Which replacements help a minibinder hold FtsQ/DivIB?

The target is the cell division protein FtsQ/DivIB from Clostridioides difficile, and the sequence used here may be one domain of it: INLNENIFAYNFKDMKNKLIKNPYIENVEIKRKLPNKIIISLKEKEIFAVLKDEDNYCYINKKGNLLEELRGYNESKKELIVDVDYSVDDNKSIKFKNYKTKENVFKTLTYLKEEGIYRKINYVNLK
The binder is a 64-residue minibinder, and the starting design reads: MTKEERRERRAIIILGLLAGAITGDVDEEAYQRAKQHYEELKRQAKRFIMREVEPGVVEYEIEL

The predicted pose of the binder on its target:
């Protein structure tokens, strides 16, 4: 079967809707440049930190939003870990223990983002 | 998983969706079909470039 026909025949309308359900895709744009070229531009959700609570881990972005709940995590990877009481509700929203905890998390994320120092810090305890 | 591994896995899934190799959930069987299509596409394409054009923005250029 001709691969050109497969790629150029596919309906891009439904494709974009399926692609944005991917937890690491923020946005996708698809352009066909006839007769034979496709350009796909993908904006990735940026992993900023790992939230940790005992054996539970998840990736979050710079805004503190959930990207993915992890089934396990290797802490030797030296990604930023924020140790904090949290849970994930049925709507895939992160819930913190109380308002003060939430405030501390967002202040910490804001500071690290604005100062650009998150690459030098591997661990923050906000419990 | 490394950044490069995540990006390759995404490329496989994206191109699998475009080609109709993935029509529902991404299970292991659908992923393997998509991976076979991805490898064949890379072999046949006149041009297949995956590059980060800005931080967090990946562009795939495919010319057949």
């Amino acid at each position: 079967i001709n691969l050109n026909e497969n790629i150029f025949a596919y309906n891009f309308k439904d494709m974009k809707n399926k692609l944005i359900k991917n937890p690491y895709i923020e946005n996708v744009e698809i352009k066909r440049k006839l007769p034979n070229k496709i350009i796909i531009s993908l904006k990735e959700k940026e992993i900023f930190a790992v939230l940790k609570d005992e054996d539970n881990y998840c990736y979050i972005n710079k805004k503190g939003n959930l990207l993915e709940e992890l089934r396990g995590y290797n802490e030797s990877k030296k990604e930023l870990i924020v140790d904090v009481d949290y849970s994930v509700d049925d709507n895939k929203s992160i819930k913190f223990k109380n308002y003060k905890t939430k405030e501390n998390v967002f202040k910490t994320l804001t500071y690290l983002k604005e100062e650009g120092i998150y690459r030098k810090i591997n661990y923050v305890n906000l419990k | 998983m490394t950044k490069e591994e995540r990006r390759e896995r995404r490329a496989i899934i994206i191109l699998g969706l475009l080609a109709g190799a993935i029509t529902g959930d991404v299970d292991e069987e659908a992923y393997q079909r998509a991976k076979q299509h991805y490898e064949e596409l890379k072999r046949q394409a006149k041009r297949f470039i995956m590059r980060e054009v800005e931080p967090g923005v990946v562009e795939y250029e495919i010319e057949l």
The structures and the outcomes below are all computed; each outcome is a predicted shift in binding, and none has been measured.

Is the H37->V mutant, changed on the binder's helix 2, an improvement over the starting design for binding the target?

Result: Yes, a predicted improvement, and this mutant becomes the parent. In the starting design, H37 lies against the target's L3. V37 rests on the target's I1 instead, and the binder's L41 now reaches I1 too. A likely reason is that a small greasy side chain suits I1 better than a polar histidine ring does. Not everything moves the right way, since the binder's L64 gives up one of its backbone hydrogen bonds to the target's N36.

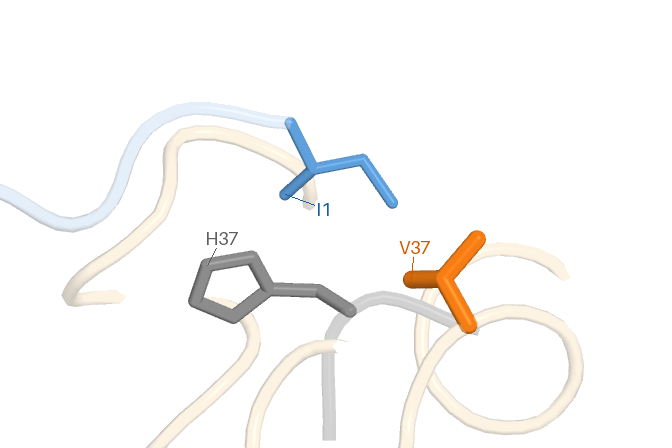
Close-up of H37->V, with the old side chain in gray, the new one in orange and the target's I1 in blue. These views use one predicted model apiece and draw its polar contacts as dashes; the text counts only contacts that most of the models share.

I only have budget for mutants that improve binding. Does V58->L, on the binder's strand 2, qualify against the parent carrying V37?

Result: It doesn't; predicted binding goes down, and the parent stays. V58 pairs backbone to backbone with the target's L42 and touches E44. L58 keeps both and adds side-chain contact with L42, so the position itself loses nothing visible. The losses are elsewhere: the binder's L18 no longer pairs with the target's N4, and L41 leaves I1. The larger leucine may disturb how the rest of the binder settles, but the contacts only hint at this.

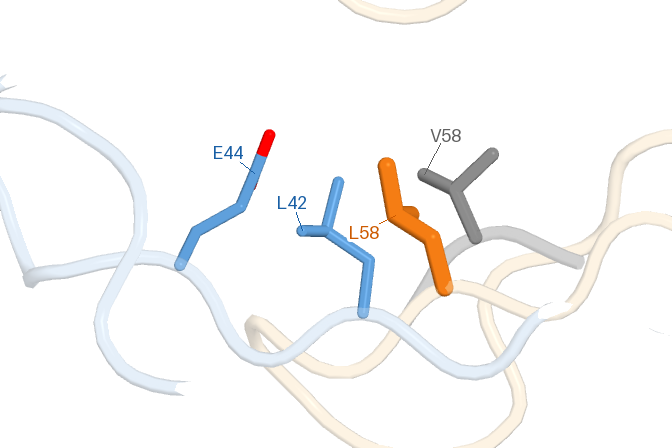
Close-up of V58->L, with the target's L42 and E44.

Tag the I13->V mutant, changed on the binder's helix 1, with one of: better, worse, tie.

Result: Better, by prediction, and it is carried forward as the new parent. Both I13 and V13 only graze the target's L19, so the local contact hardly changes. What appears is further away. The backbone of the binder's T23 forms a hydrogen bond to the target's K18, and the side chain of Q44 forms one to the backbone of the target's L3. Valine is slightly smaller than isoleucine, which may let the helix settle a little differently, though the contacts don't prove that this is the cause.

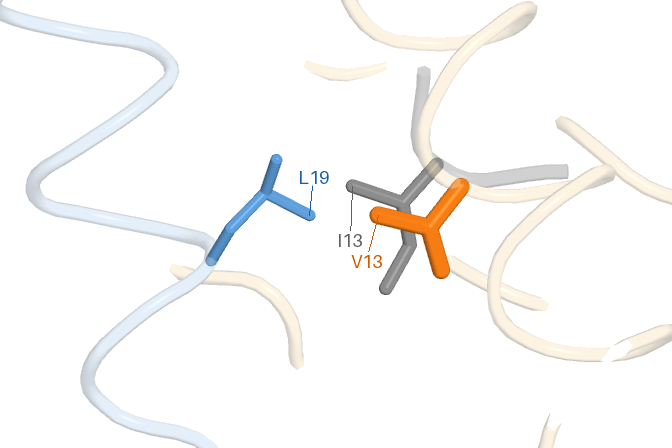
Close-up of I13->V, with the target's L19.

What does E59->R, on the binder's strand 2, do to the strength of the complex?

Result: It strengthens it, by prediction, and R59 joins V37 and V13 in the new parent. E59 touches the target's I39 and S41; R59 keeps I39 and lets S41 go. That local exchange doesn't explain a gain. Other parts of the binder do pick up contacts: L17 meets the target's L19, L64 meets Y10, and R10 reaches L42. The replacement also turns a negative charge into a positive one, but no charged partner for R59 shows up on the target, so the reason stays open.

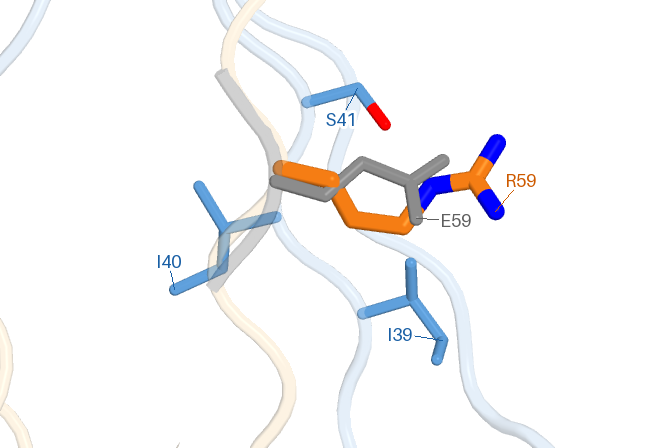
Close-up of E59->R, with the target's I39, I40 and S41.

Would the R6->H mutant, changed on the binder's helix 1, be preferred over the parent for engaging the target?

Result: No; the parent is predicted to bind far better, and it stays. R6 lies against the ring of the target's Y24, and H6 still does. Histidine is shorter and mostly uncharged, so the loss of arginine's reach and steady positive charge probably matters here. Some bonds also vanish at a distance, including the one from the backbone of the binder's M1 to the target's E68 and the one between Q44 and N2.

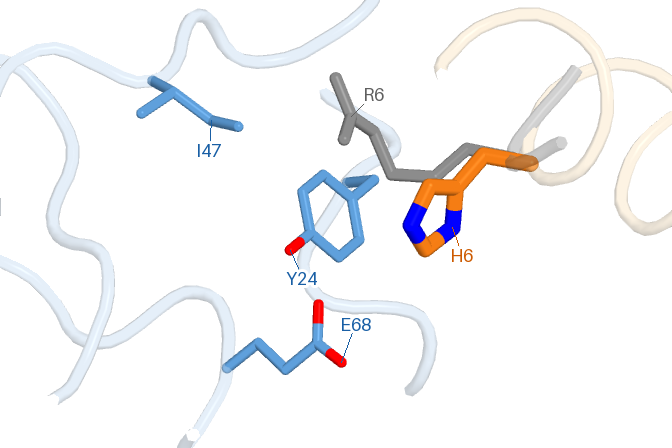
Close-up of R6->H, with the target's Y24, I47 and E68.

Is G24->Q, in the loop after the binder's helix 1, an improvement over the parent?

Result: No, it's a predicted step backward, and the parent is kept. G24 sits at the edge of the target's K18, and Q24 gets no closer despite its longer side chain. The neighboring T23 loses its backbone hydrogen bond to K18, and Q44 loses its bond to the target's N2. One plausible reading is that a bulkier residue here unsettles a loop that relied on glycine's small size.

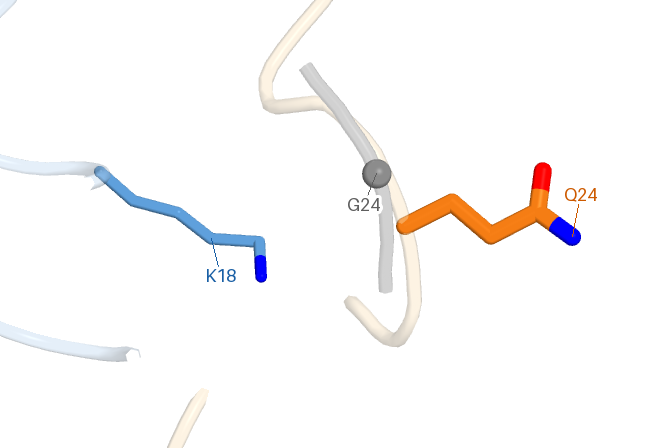
Close-up of G24->Q, with the target's K18.

I can only pay for mutants that bind better. Does L18->I, on the binder's helix 1, qualify?

Result: It doesn't; predicted binding drops sharply, and the parent stands. L18 lies against the target's Y10 and M15. I18 keeps M15 but trades Y10 for I7. The two side chains are equally greasy and equal in size, so the difference is probably one of shape: isoleucine branches closer to the backbone and fills the space differently. The binder's R10 also leaves the target's I25 and L42.

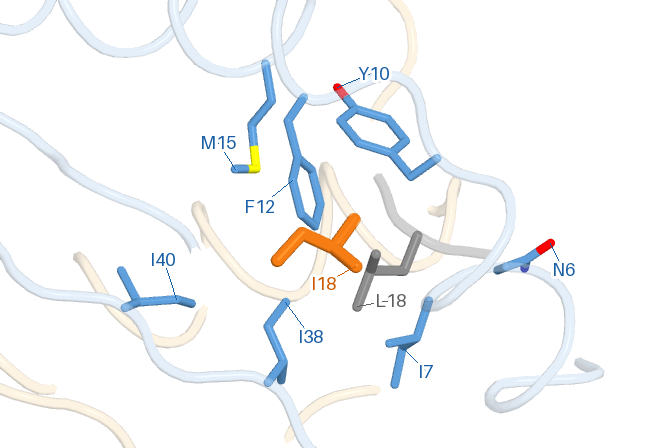
Close-up of L18->I, with the target's N6, I7, Y10, F12, M15, I38 and I40.

Tag M1->F, at the very start of the binder, with one of: better, worse, tie.

Result: Worse, by prediction, so the parent is unchanged. The backbone of M1 makes a hydrogen bond to the target's E68. With F1 that bond is gone and only a faint contact with E68 remains. The aromatic ring offers nothing that would pair with a negatively charged glutamate, which may be why it doesn't make up the loss. The contacts of the binder's L17 with L19 and of L64 with Y10 disappear as well.

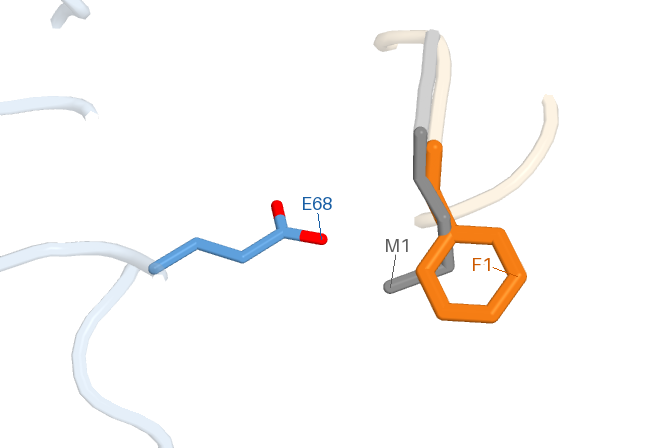
Close-up of M1->F, with the target's E68.

What does V57->Y, on the binder's strand 2, do to the strength of the complex?

Result: It weakens it greatly, by prediction, and the parent remains. V57 only brushes the target's L42 and K43, while Y57 lies firmly against K43. More contact at this spot therefore doesn't mean a better mutant. The large ring may force its surroundings to adjust: the binder's M1 loses its bond to the target's E68, Q44 loses N2, and R10 loses L42.

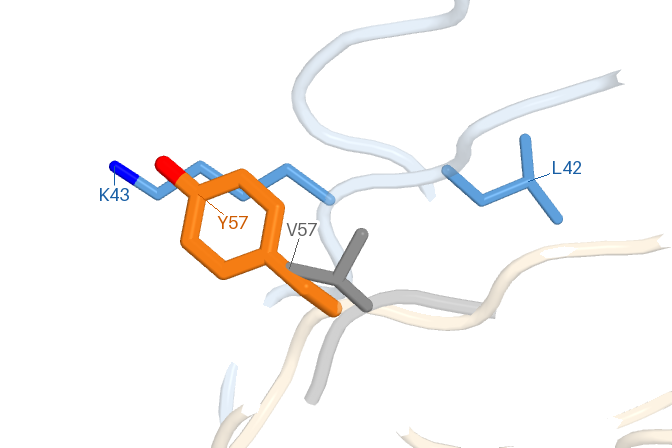
Close-up of V57->Y, with the target's L42 and K43.

Would R10->A, on the binder's helix 1, be preferred over the parent?

Result: No; the parent is predicted to bind far better and is kept. R10 does two jobs, covering the target's I25 and L42 and forming a salt bridge with E44. A10 is too short for either: it just grazes I25 and L42, and the salt bridge is gone. Losing a charge pair and most of a side chain together is a likely reason for the drop. The binder's Q44 also loses its hydrogen bonds to N2 and L3.

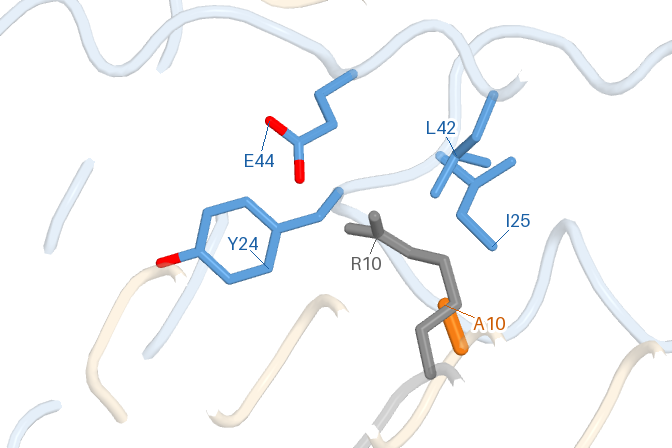
Close-up of R10->A, with the target's Y24, I25, L42 and E44.

Is the R6->W mutant, with a large aromatic residue on the binder's helix 1, an improvement over the parent?

Result: No, it's a large predicted step backward, and the parent stays. R6 touches the target's Y24. W6 doesn't meet it at all; the binder sits differently on the target, and W6 ends up near T110 and E114 with little contact. As with H6, the long positive side chain is missing, and here the bulk of tryptophan may add to the trouble. The binder's R10 loses I25 and L42 in the new placement.

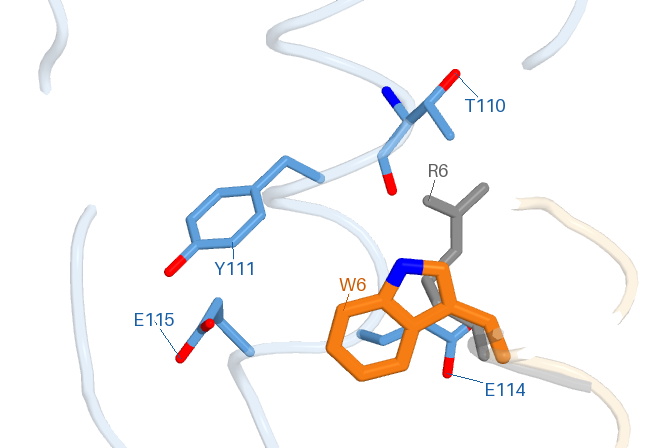
Close-up of R6->W, with the target's T110, Y111, E114 and E115.

My budget covers only gains in binding. Does G20->S, in the loop after the binder's helix 1, qualify?

Result: It doesn't; predicted binding goes down, and the parent is retained. G20 lies lightly beside the target's I1, and S20 has no lasting contact with the target. Serine is small, but it is polar and less flexible than glycine, which may not suit this tight loop next to a greasy residue. The binder's L18 does regain its backbone pairing with the target's N4, yet Q44 loses N2 and L64 loses Y10.

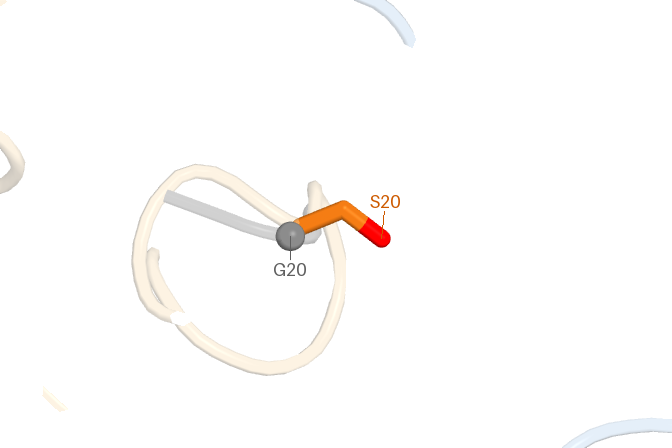
Close-up of G20->S, with no target residue close enough to be drawn.

Tag G56->K, in the loop leading into the binder's strand 2, with one of: better, worse, tie.

Result: Worse, and by a wide predicted margin; the parent holds. The backbone pairing of G56 with the target's E44 survives in K56, and the new side chain even lies against E46, whose charge is opposite to its own. That attraction evidently isn't enough. Glycine may be needed for the shape of the loop, although the contacts don't show this directly. Elsewhere, the binder's R10 moves from L42 to E44, and Q44 loses N2.

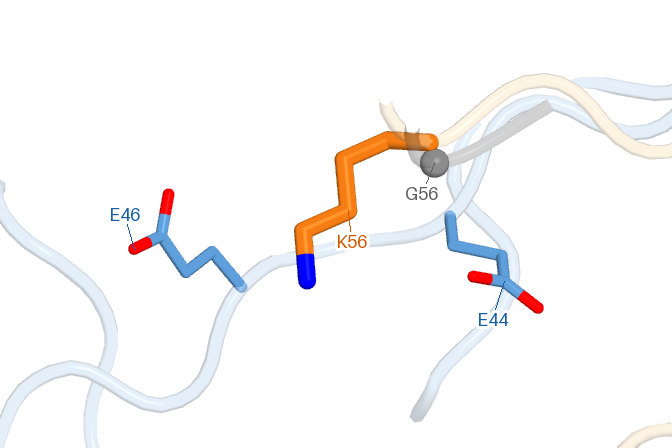
Close-up of G56->K, with the target's E44 and E46.

What does D25->E, in the loop between the binder's helices, do to the strength of the complex?

Result: It weakens it, by prediction, and the parent is unchanged. D25 sits at the margin of the target's K21; E25 has the same charge but no steady contact. The only difference is a slightly longer side chain, so the loop seems sensitive to length as well as charge. Nearby, T23 loses its backbone hydrogen bond to the target's K18.

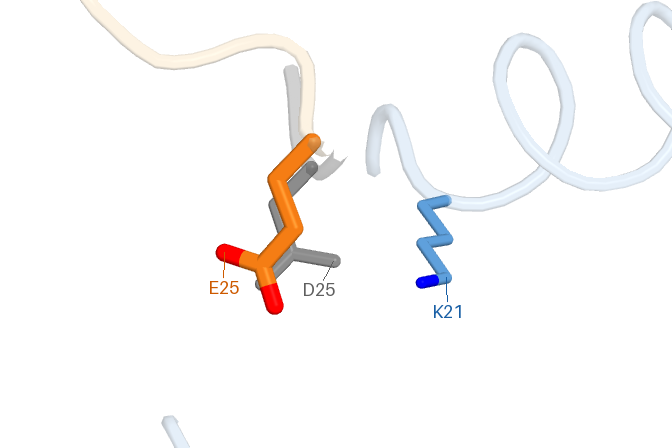
Close-up of D25->E, with the target's K21.

Would E63->D, near the end of the binder's strand 2, be preferred over the parent?

Result: No; the parent is predicted to bind better and stays. Both E63 and D63 touch the target's K37, and both carry the negative charge that suits a lysine. Aspartate is shorter, which may make it a poorer partner, but the local contact looks much the same. The clearer losses are at the binder's Q44, which gives up its bonds to N2 and L3.

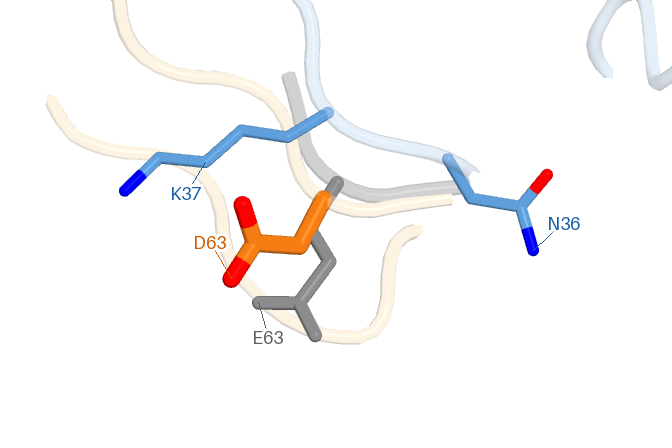
Close-up of E63->D, with the target's N36 and K37.

Is A19->Q, near the end of the binder's helix 1, an improvement over the parent?

Result: No, it's predicted to be on par, so the parent isn't replaced. A19 lies loosely near the target's I1, N2 and L3. Q19 settles more closely on I1, and the binder's L41 gains L3. These extra contacts bring no predicted benefit, perhaps because a polar glutamine gains little from a greasy isoleucine.

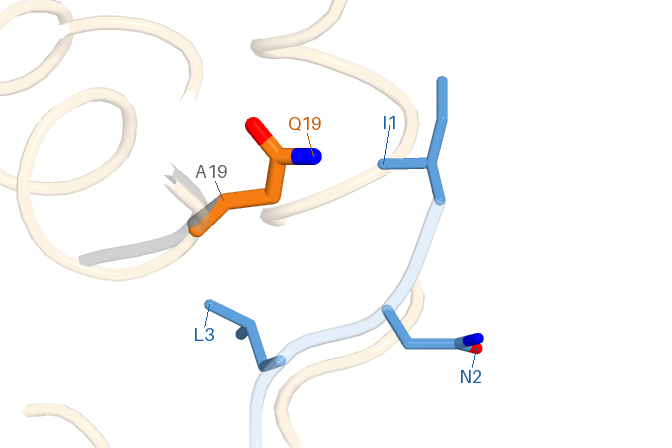
Close-up of A19->Q, with the target's I1, N2 and L3.

I want only mutants that raise binding. Does R10->E, a reversal of charge on the binder's helix 1, qualify?

Result: It doesn't; predicted binding goes down, and the parent stays. E10 still touches the target's I25 and L42, but it now faces E44 with the same negative charge, where R10 had a salt bridge. That repulsion is a likely cost. The binder's R6 forms a salt bridge with E44 instead, which may soften the loss, while Q44 drops its bonds to N2 and L3.

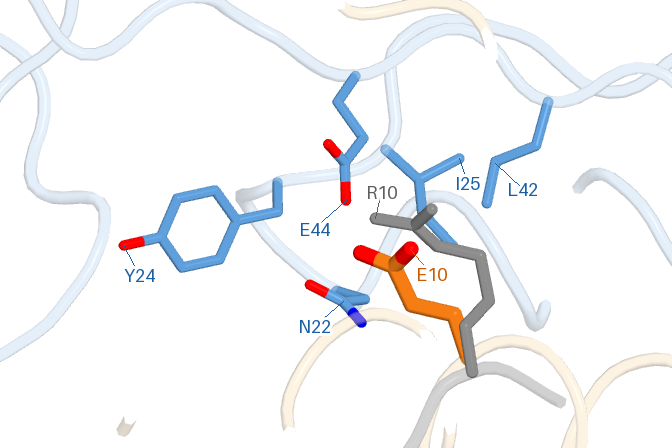
Close-up of R10->E, with the target's N22, Y24, I25, L42 and E44.

The overall best is therefore the parent carrying H37->V, I13->V and E59->R, predicted to bind far better than the starting design: MTKEERRERRAIVILGLLAGAITGDVDEEAYQRAKQVYEELKRQAKRFIMREVEPGVVRYEIEL

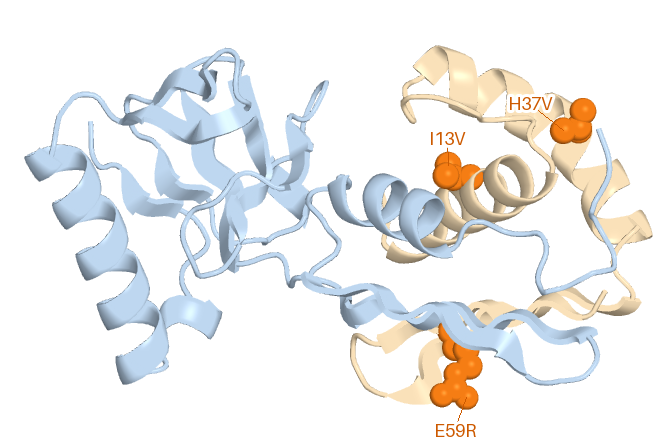
The whole final complex, with the target in pale blue, the binder in pale orange and the side chains that differ from the start as orange spheres.

What does this target want from a binder?

The predictions favor a positive, long side chain at binder positions 6 and 10, near the target's Y24 and E44. Every replacement tried at either position loses, and at 10 both losing residues lack the charge that pairs with E44. Position 18 favors leucine against Y10 and M15; isoleucine, though just as greasy, falls far behind. Position 37 favors a small greasy residue near I1.

The binder's strand 2 pairs by backbone with the target's L42, I40 and I38. Along it, the predictions favor valine at 57 and 58, arginine at 59 for reasons the contacts leave unclear, and glutamate at 63 beside K37. Valine at 13 is also favored, without a clear local cause.

The loops favor what they already have: glycine at 20, 24 and 56, and aspartate at 25. Methionine at 1 is favored over phenylalanine. Position 19 tolerates glutamine without gaining from it.

What to avoid is losing positive charge near E44, adding bulk to the loops, and counting a new contact as a gain in itself. L58, Y57 and K56 all touch more of the target at their own positions, and all are predicted to bind worse.